# Reshaping a minibinder along a strand of an MmcQ/YjbR protein

Our starting design was an 89-residue minibinder that laid its third strand alongside a strand of its target, an MmcQ/YjbR family DNA-binding protein from Actinomycetes. Every structure and binding outcome here was computed, not measured.

Target sequence: MITPDDVRRLALALPETTQGTHFRNIAFKVRGRSFAGLEGDTHVTLSLGEEEVRAAVADETGIEEIRRSDRPIGIRVDLGAIAPDRFARLIELSWRHAAPKRLVTEYEHR

Starting binder: GSKLEIKLDRKEEGDEVGYKVTVKLNGRLAIVYPMFNKKDAEKSKKELEGFKKNLKYVFKKLGANESDLKEREKLIKIIEKEAKKVLSQ

In silico complex, binder last:
């Protein structure tokens, strides 16, 4: 089971990621853009591109889509239902989605 | 039968006003989250049209019956009214 502390540790390990708030929820941001948000101790929201949302929702129970501007923009993840290594990959993918391309490129060369 | 649950959460930060709509239907859940901007009528109008399309898509995907579609229309009217309030300040 993934805890809020696990989410914090995973998010803050990513380059230039800070903890703040977004509409009164704990949120993780890179260069001012929120990419992950805690909903209590049970769920996390992750910003993702349309193709990533479709893949995630198709393959996993406990993942629901979030939509805006007539397309999916992210997912809501049940921390009690998701495998830890899959969650770690999804939160990193969310960071890649939000971060400036130059920063992502630098991260990939490490 | 079908069991529809709708939760509407208004969230505001600066000039951004969001209406997080959580739809639970037939044991499945989806979120539609239009964001209106008090200072940008064109962007807000686009968000409203996107909301309507997303809500229709979601209700169809989650298996809505005729009674559910009536509730969808009520929700659309509510959000249309809210969008006008955001733009009319």
């Amino acid at each position: 089971m993934i805890t809020p502390d696990d989410v914090r540790r995973l998010a803050l390990a990513l380059p230039e990621t800070t903890q703040g708030t977004h509409f009164r929820n704990i949120a993780f941001k890179v260069r001012g853009r929120s990419f992950a948000g805690l909903e209590g101790d049970t769920h996390v929201t992750l910003s993702l591109g349309e193709e990533e949302v479709r893949a995630a929702v198709a393959d996993e129970t406990g993942i629901e889509e979030i939509r805006r501007s007539d397309r999916p923009i992210g997912i809501r993840v049940d921390l009690g239902a998701i495998a830890p290594d899959r969650f770690a990959r999804l939160i990193e993918l969310s960071w890649r989605h939000a971060a400036p391309k130059r920063l992502v490129t630098e991260y990939e060369h490490r | 039968g079908s069991k529809l649950e709708i939760k509407l959460d208004r969230k505001e930060e600066g000039d951004e006003v969001g209406y997080k709509v959580t739809v639970k239907l037939n044991g499945r859940l989806a979120i539609v989250y239009p964001m209106f901007n008090k200072k940008d009528a064109e962007k807000s109008k686009k968000e409203l049209e996107g909301f309507k399309k997303n809500l229709k898509y979601v209700f169809k995907k989650l298996g809505a019956n005729e009674s559910d579609l009536k509730e969808r229309e009520k929700l659309i009217k509510i959000i249309e009214k809210e969008a006008k309030k955001v733009l009319s300040q």

Binder I31 and Y33 joined the two strands through backbone hydrogen bonds with target E65 and R67. The binder's first helix met the target from E65 to R71, including a loop at S69 and D70. Elsewhere, binder K11, E13 and M35 gathered around target F23, and binder K20 formed a salt bridge with target E39. We compared each design with the best so far, the reference, beginning with this one.

## 1. E13A/A30G/P34A/E47K

Binder E13 rested on target F23, A30 and P34 grazed target E65 and R68, and E47 lay against target R68 while hydrogen-bonding to S69. Predicted binding by this variant trailed the reference by far. No reliable pose emerged. Lysine beside target R68 may have been repelled, but four simultaneous substitutions left the cause open.

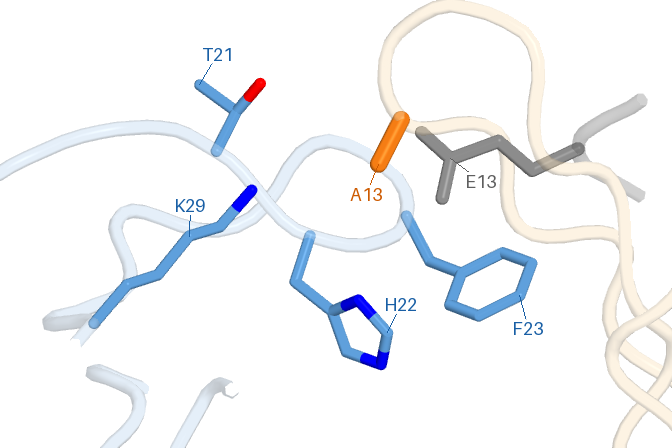
E13A laid onto the earlier pose, with the old side chain gray, the new one orange, and target T21, H22, F23 and K29 blue. Here and below, any dashes link polar atoms that lie close in one sampled model; some don't hold up in repeat predictions, and the text doesn't count them.

## 2. K11Y/L29Y/Y33I/G50Y

Binder K11 touched target F23, L29 touched target E64, Y33 paired with the backbone of target R67, and G50 skimmed the target's S69 loop. As for this set, the binder ended up with weaker predicted binding. Its placement was uncertain. Losing a ring at 33 or crowding the helix at 50 could have contributed.

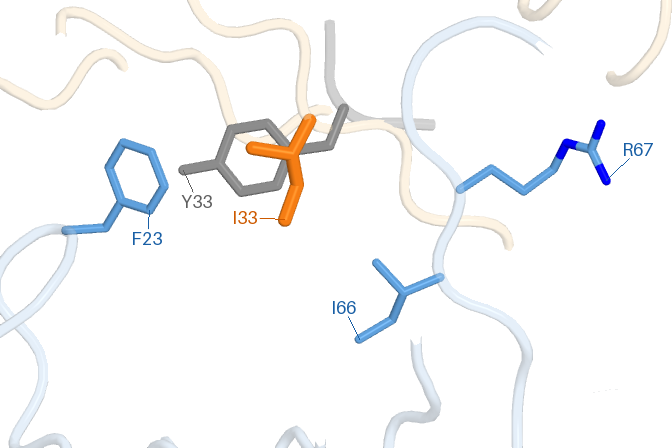
Y33I beside target F23, I66 and R67.

## 3. E47H

Here the helix glutamate that met target R68 and S69 changed alone. Carrying E47H, the binder was predicted to bind worse than the reference. It had no dependable pose. A mostly neutral histidine was probably a poorer partner for arginine than a carboxylate.

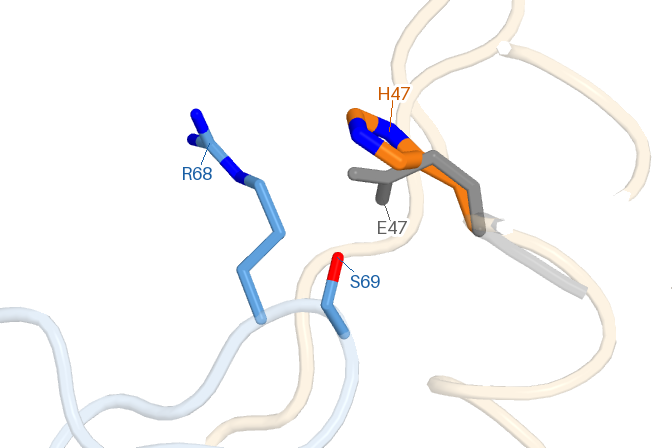
E47H beside target R68 and S69.

## 4. E12F/E13R/E47R/V58A

Binder E12 brushed target F23, E13 leaned on it, E47 engaged target R68 and S69, and V58 just reached target R67. Computed binding fell far behind the reference. The complex could not be modelled with confidence. Removing three acids and adding two arginines plausibly suited this arginine-rich site poorly.

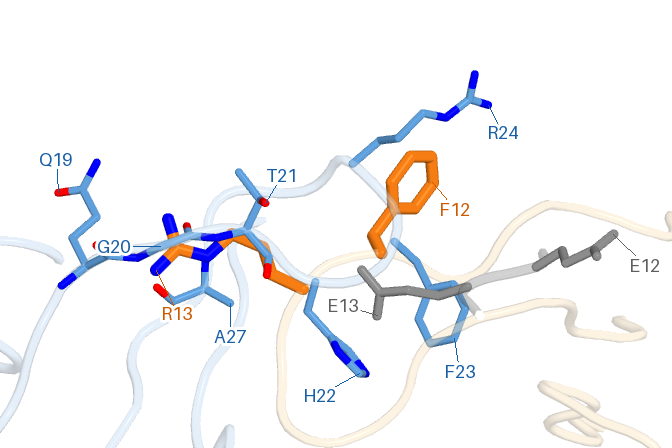
E13R and E12F laid onto the earlier pose, near target H22, F23 and R24.

## 5. I31M

Besides pairing the strands, binder I31 nestled against target I66 and R76. With I31M, the binder ended up binding worse in the prediction. No clear arrangement appeared. Isoleucine branches close to the backbone and favors strands, so flexible methionine may have loosened the pairing.

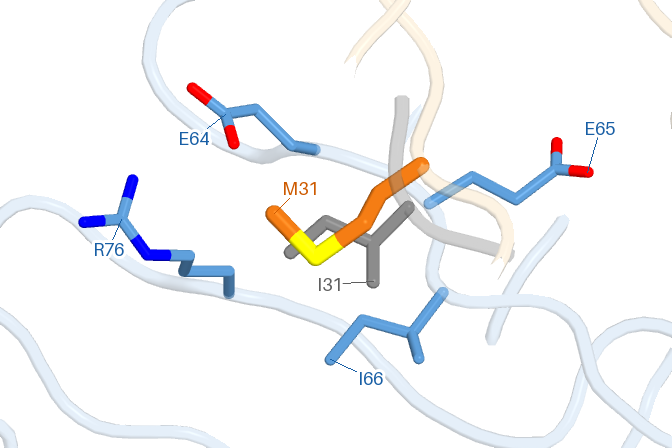
I31M with target E64, E65, I66 and R76.

## 6. L29N/M35E/Y57W/V58D

On the binder's strand, L29 met target E64, and M35 met target F23 and R68. On its helix, Y57 covered target R67, which V58 only grazed. Carrying these substitutions, the binder was expected to bind far worse. Its contacts were unresolved, though making three hydrophobic side chains polar could have cost both packing and stability.

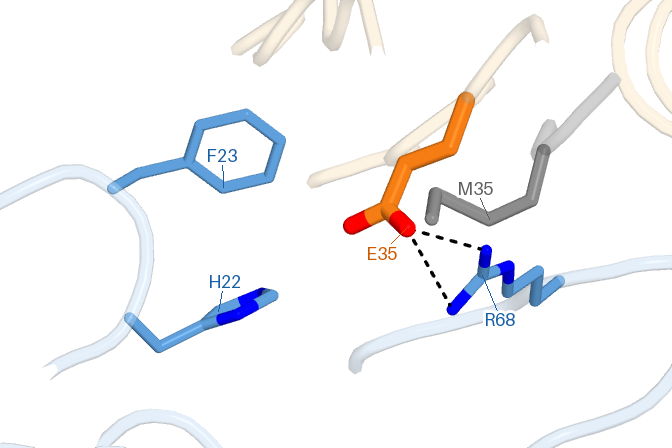
M35E near target H22, F23 and R68.

## 7. E13I

Binder E13, on the first strand, sat against target F23. Modelled binding by the E13I variant trailed the reference. You might have expected isoleucine to suit an aromatic neighbor, but there was no trustworthy pose, and the contacts did not explain the loss.

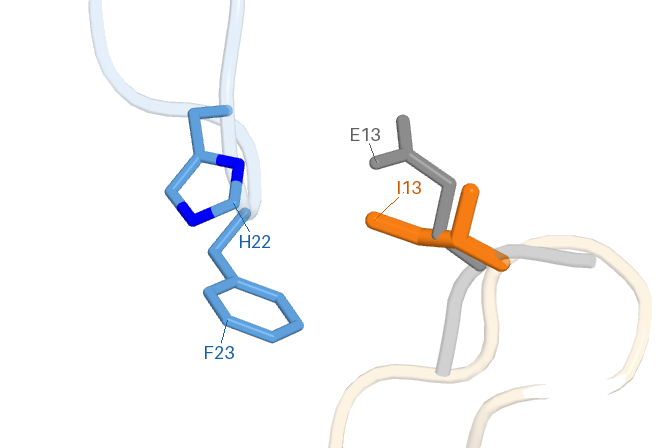
E13I near target H22 and F23.

## 8. N54Y

From the helix, binder N54 lay against target R67 and D70, hydrogen-bonding to R67 and the backbone of R71. As for N54Y, predicted binding ended up worse. The binder found no convincing position, perhaps because tyrosine was too large for this polar niche.

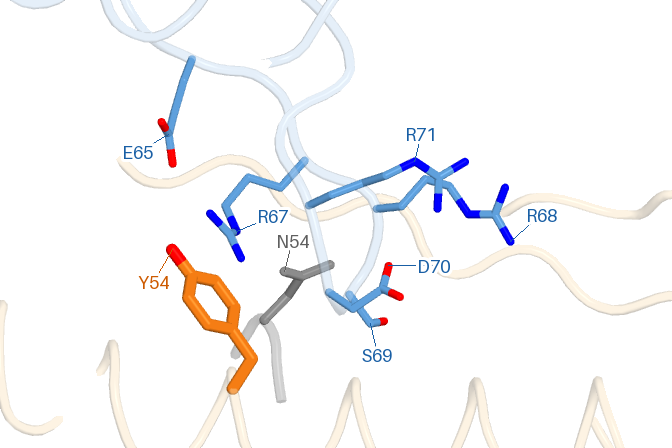
N54Y with target E65 and R67 through R71.

## 9. N54E

The same asparagine, bridging target R67 and the R71 backbone, now became an acid. Carrying N54E, the binder was computed to bind worse than the reference. The pose remained uncertain. Negative charge near arginine was apparently not enough, and glutamate's extra length may have misplaced it.

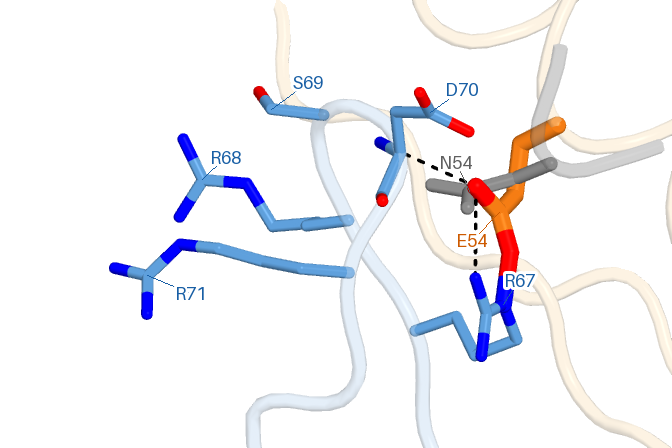
N54E with target R67 through R71.

## 10. V32L

Binder V32 sat between the two strand-pairing residues, scarcely touching target R67. Predicted binding by the V32L variant lagged behind the reference. There were no reliable contacts to inspect, but leucine's weaker preference for strands offered one possible reason.

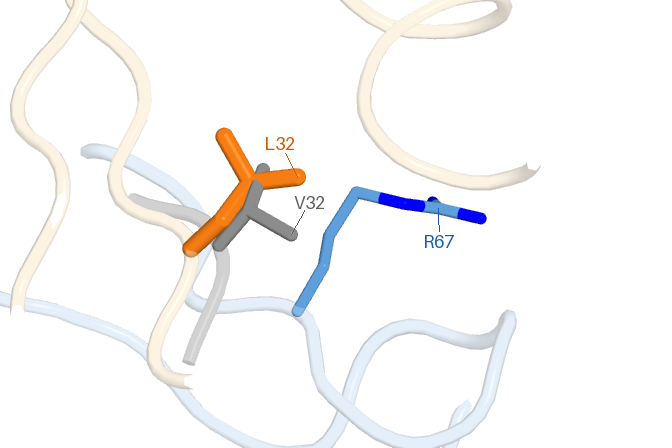
V32L beside target R67.

## 11. N54D

Back on the helix, binder N54 still held its hydrogen bonds to target R67 and R71. With N54D, the binder ended up binding far better in the prediction, and this became the reference.

D54 formed a salt bridge with target R67, packed against R67, R68 and D70, and hydrogen-bonded to the backbone of S69, D70 and R71. Why aspartate, when glutamate and tyrosine had fared worse? It probably supplied charge at the right reach, keeping asparagine's size while offering two acceptor oxygens to the loop's backbone. That apparently outweighed two like-charge approaches, binder D54 to target D70 and binder K43 to target R68.

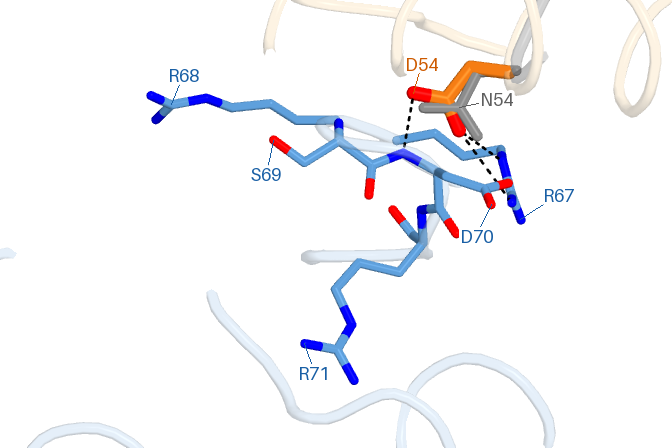
N54D with target R67 through R71.

## 12. E12D/V32N/Y57V/V58F

Binder E12 skimmed target F23, while V32 and V58 grazed target R67 and Y57 lay firmly against it. Carrying this set, the binder was predicted to bind far worse than the new reference. No credible pose remained. Losing the tyrosine's cover or weakening the strand at 32 might have mattered, but neither was isolated.

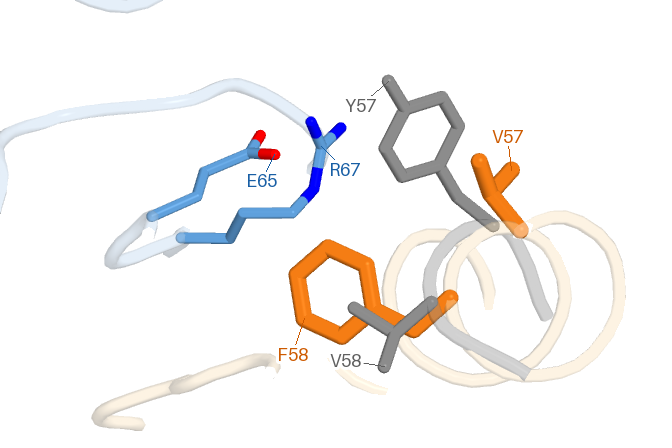
Y57V and V58F laid onto the earlier pose, near target E65 and R67.

## 13. V32I

Binder V32, with its faint contact to target R67, gained one carbon. Predicted binding by the V32I variant resembled that of the reference, which stayed in place. I32 touched that arginine just as lightly, and binder E47 lost its packing on target R68. Unlike leucine, isoleucine kept valine's branching, which may explain the tolerance.

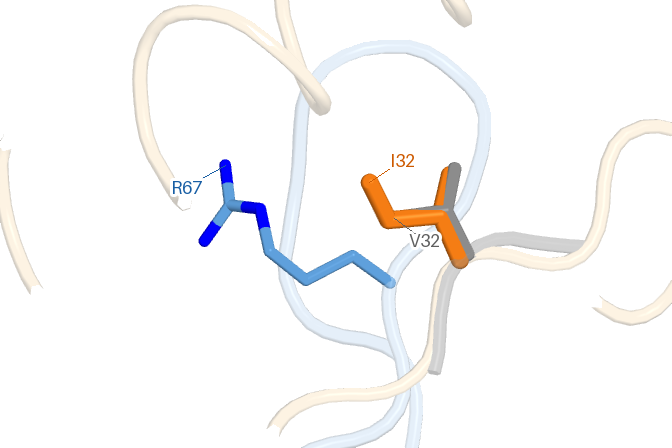
V32I beside target R67.

## 14. K11E/A30R/V32I/D40N

Binder K11 rested on target F23, A30 and V32 brushed target E65 and R67, and the binder's loop residue D40 had no steady partner. As for this combination, predicted binding ended up better, and all four substitutions entered the reference.

E11 kept the packing on target F23 and added a hydrogen bond to its backbone, while R30 settled against target E64. Binder L29 shifted from target E64 to R76, and binder D9 and K20 gained contact with target F23 as binder E13 lost it. E11 and R30 were plausible contributors, though neither was tested alone.

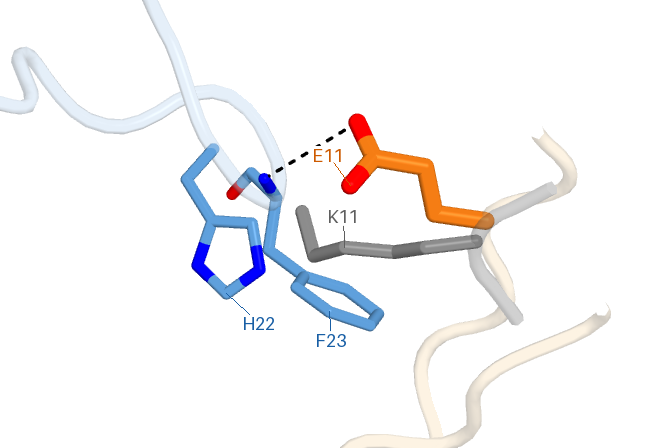
K11E near target H22 and F23, with the old binder laid onto the new pose.

## 15. K20M

Binder K20, on the second strand, now touched target F23 as well as pairing with target E39. Carrying K20M, the binder was expected to bind far worse. It could no longer be placed reliably. Methionine offered similar length without charge, suggesting that the salt bridge was an important anchor.

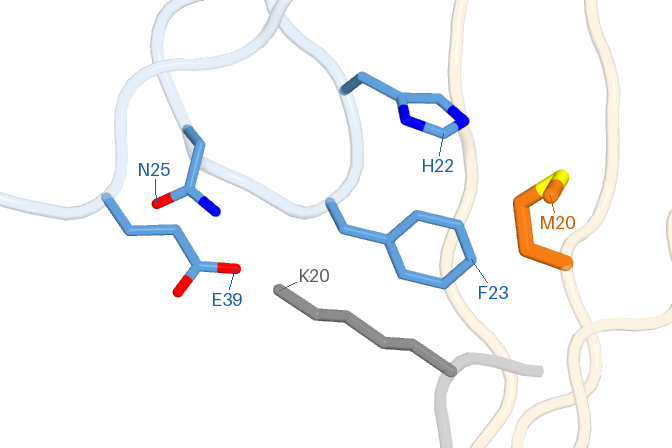
K20M laid onto the earlier pose, near target H22, F23, N25 and E39.

## 16. P34V

In the reference, binder P34 lay in the third strand without lasting target contact. Predicted binding by the P34V variant surpassed the reference, and the substitution was kept.

V34 made no steady contact either. However, binder Y33 gained packing on target R68 and lost it on I73, while binder D9 left target F23. The benefit was probably indirect: proline lacks a backbone amide hydrogen and disrupts sheets, whereas valine favors them.

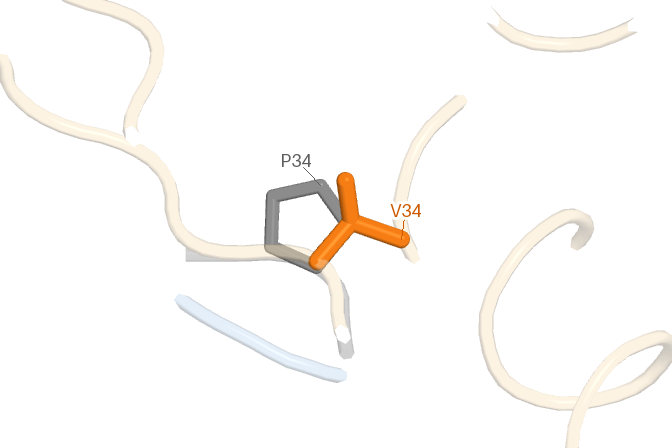
P34V, with no target residue close enough to draw.

## 17. Y57M

Binder Y57 leaned from the helix onto target R67. With Y57M, modelled binding ended up about as good as before, and the reference kept its tyrosine. M57 packed on the same arginine, suggesting that a long side chain could serve without a ring.

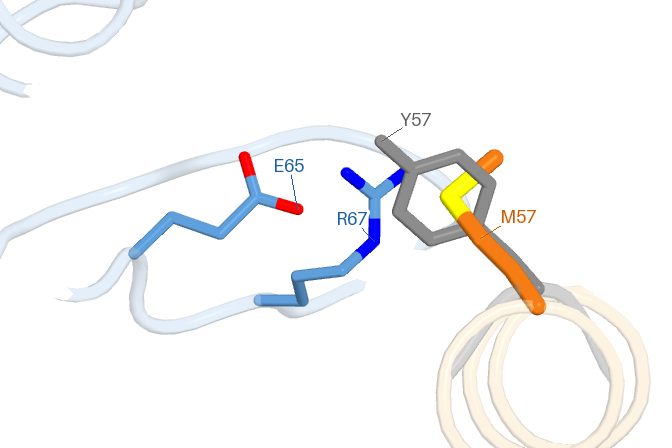
Y57M near target E65 and R67.

## What the target favored

The best design overall was design 16, carrying K11E/A30R/V32I/P34V/D40N/N54D, and it was predicted to bind far better than the start, in a confidently modelled pose.

Final binder: GSKLEIKLDREEEGDEVGYKVTVKLNGRLRIIYVMFNKKNAEKSKKELEGFKKDLKYVFKKLGANESDLKEREKLIKIIEKEAKKVLSQ

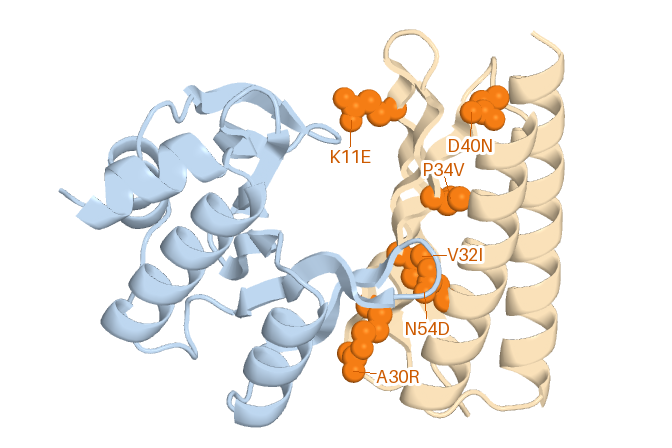
The final complex, with the target pale blue, the binder pale orange, and side chains that differ from the start as orange spheres.

So what should we take away? First, the predictions favored a regular binder strand paired with the backbone of target R67. Binder I31 and Y33 supplied that pairing and packed on target I66, supported by strand-forming residues: valine or isoleucine at 32, and valine at 34.

Second, they favored well-placed charges. The short acid at binder position 54 engaged target R67 and the adjoining loop, binder E47 paired with target R68, and binder K20 paired with target E39. Around these, binder E11 met target F23, and tyrosine or methionine at binder position 57 covered target R67.

The predictions argued against removing the binder's charges at 20 or 47, placing a longer or bulkier residue at 54, and using methionine at 31, leucine at 32 or isoleucine at 13. Above all, they favored side chains whose length and shape suited the site as well as their charge did.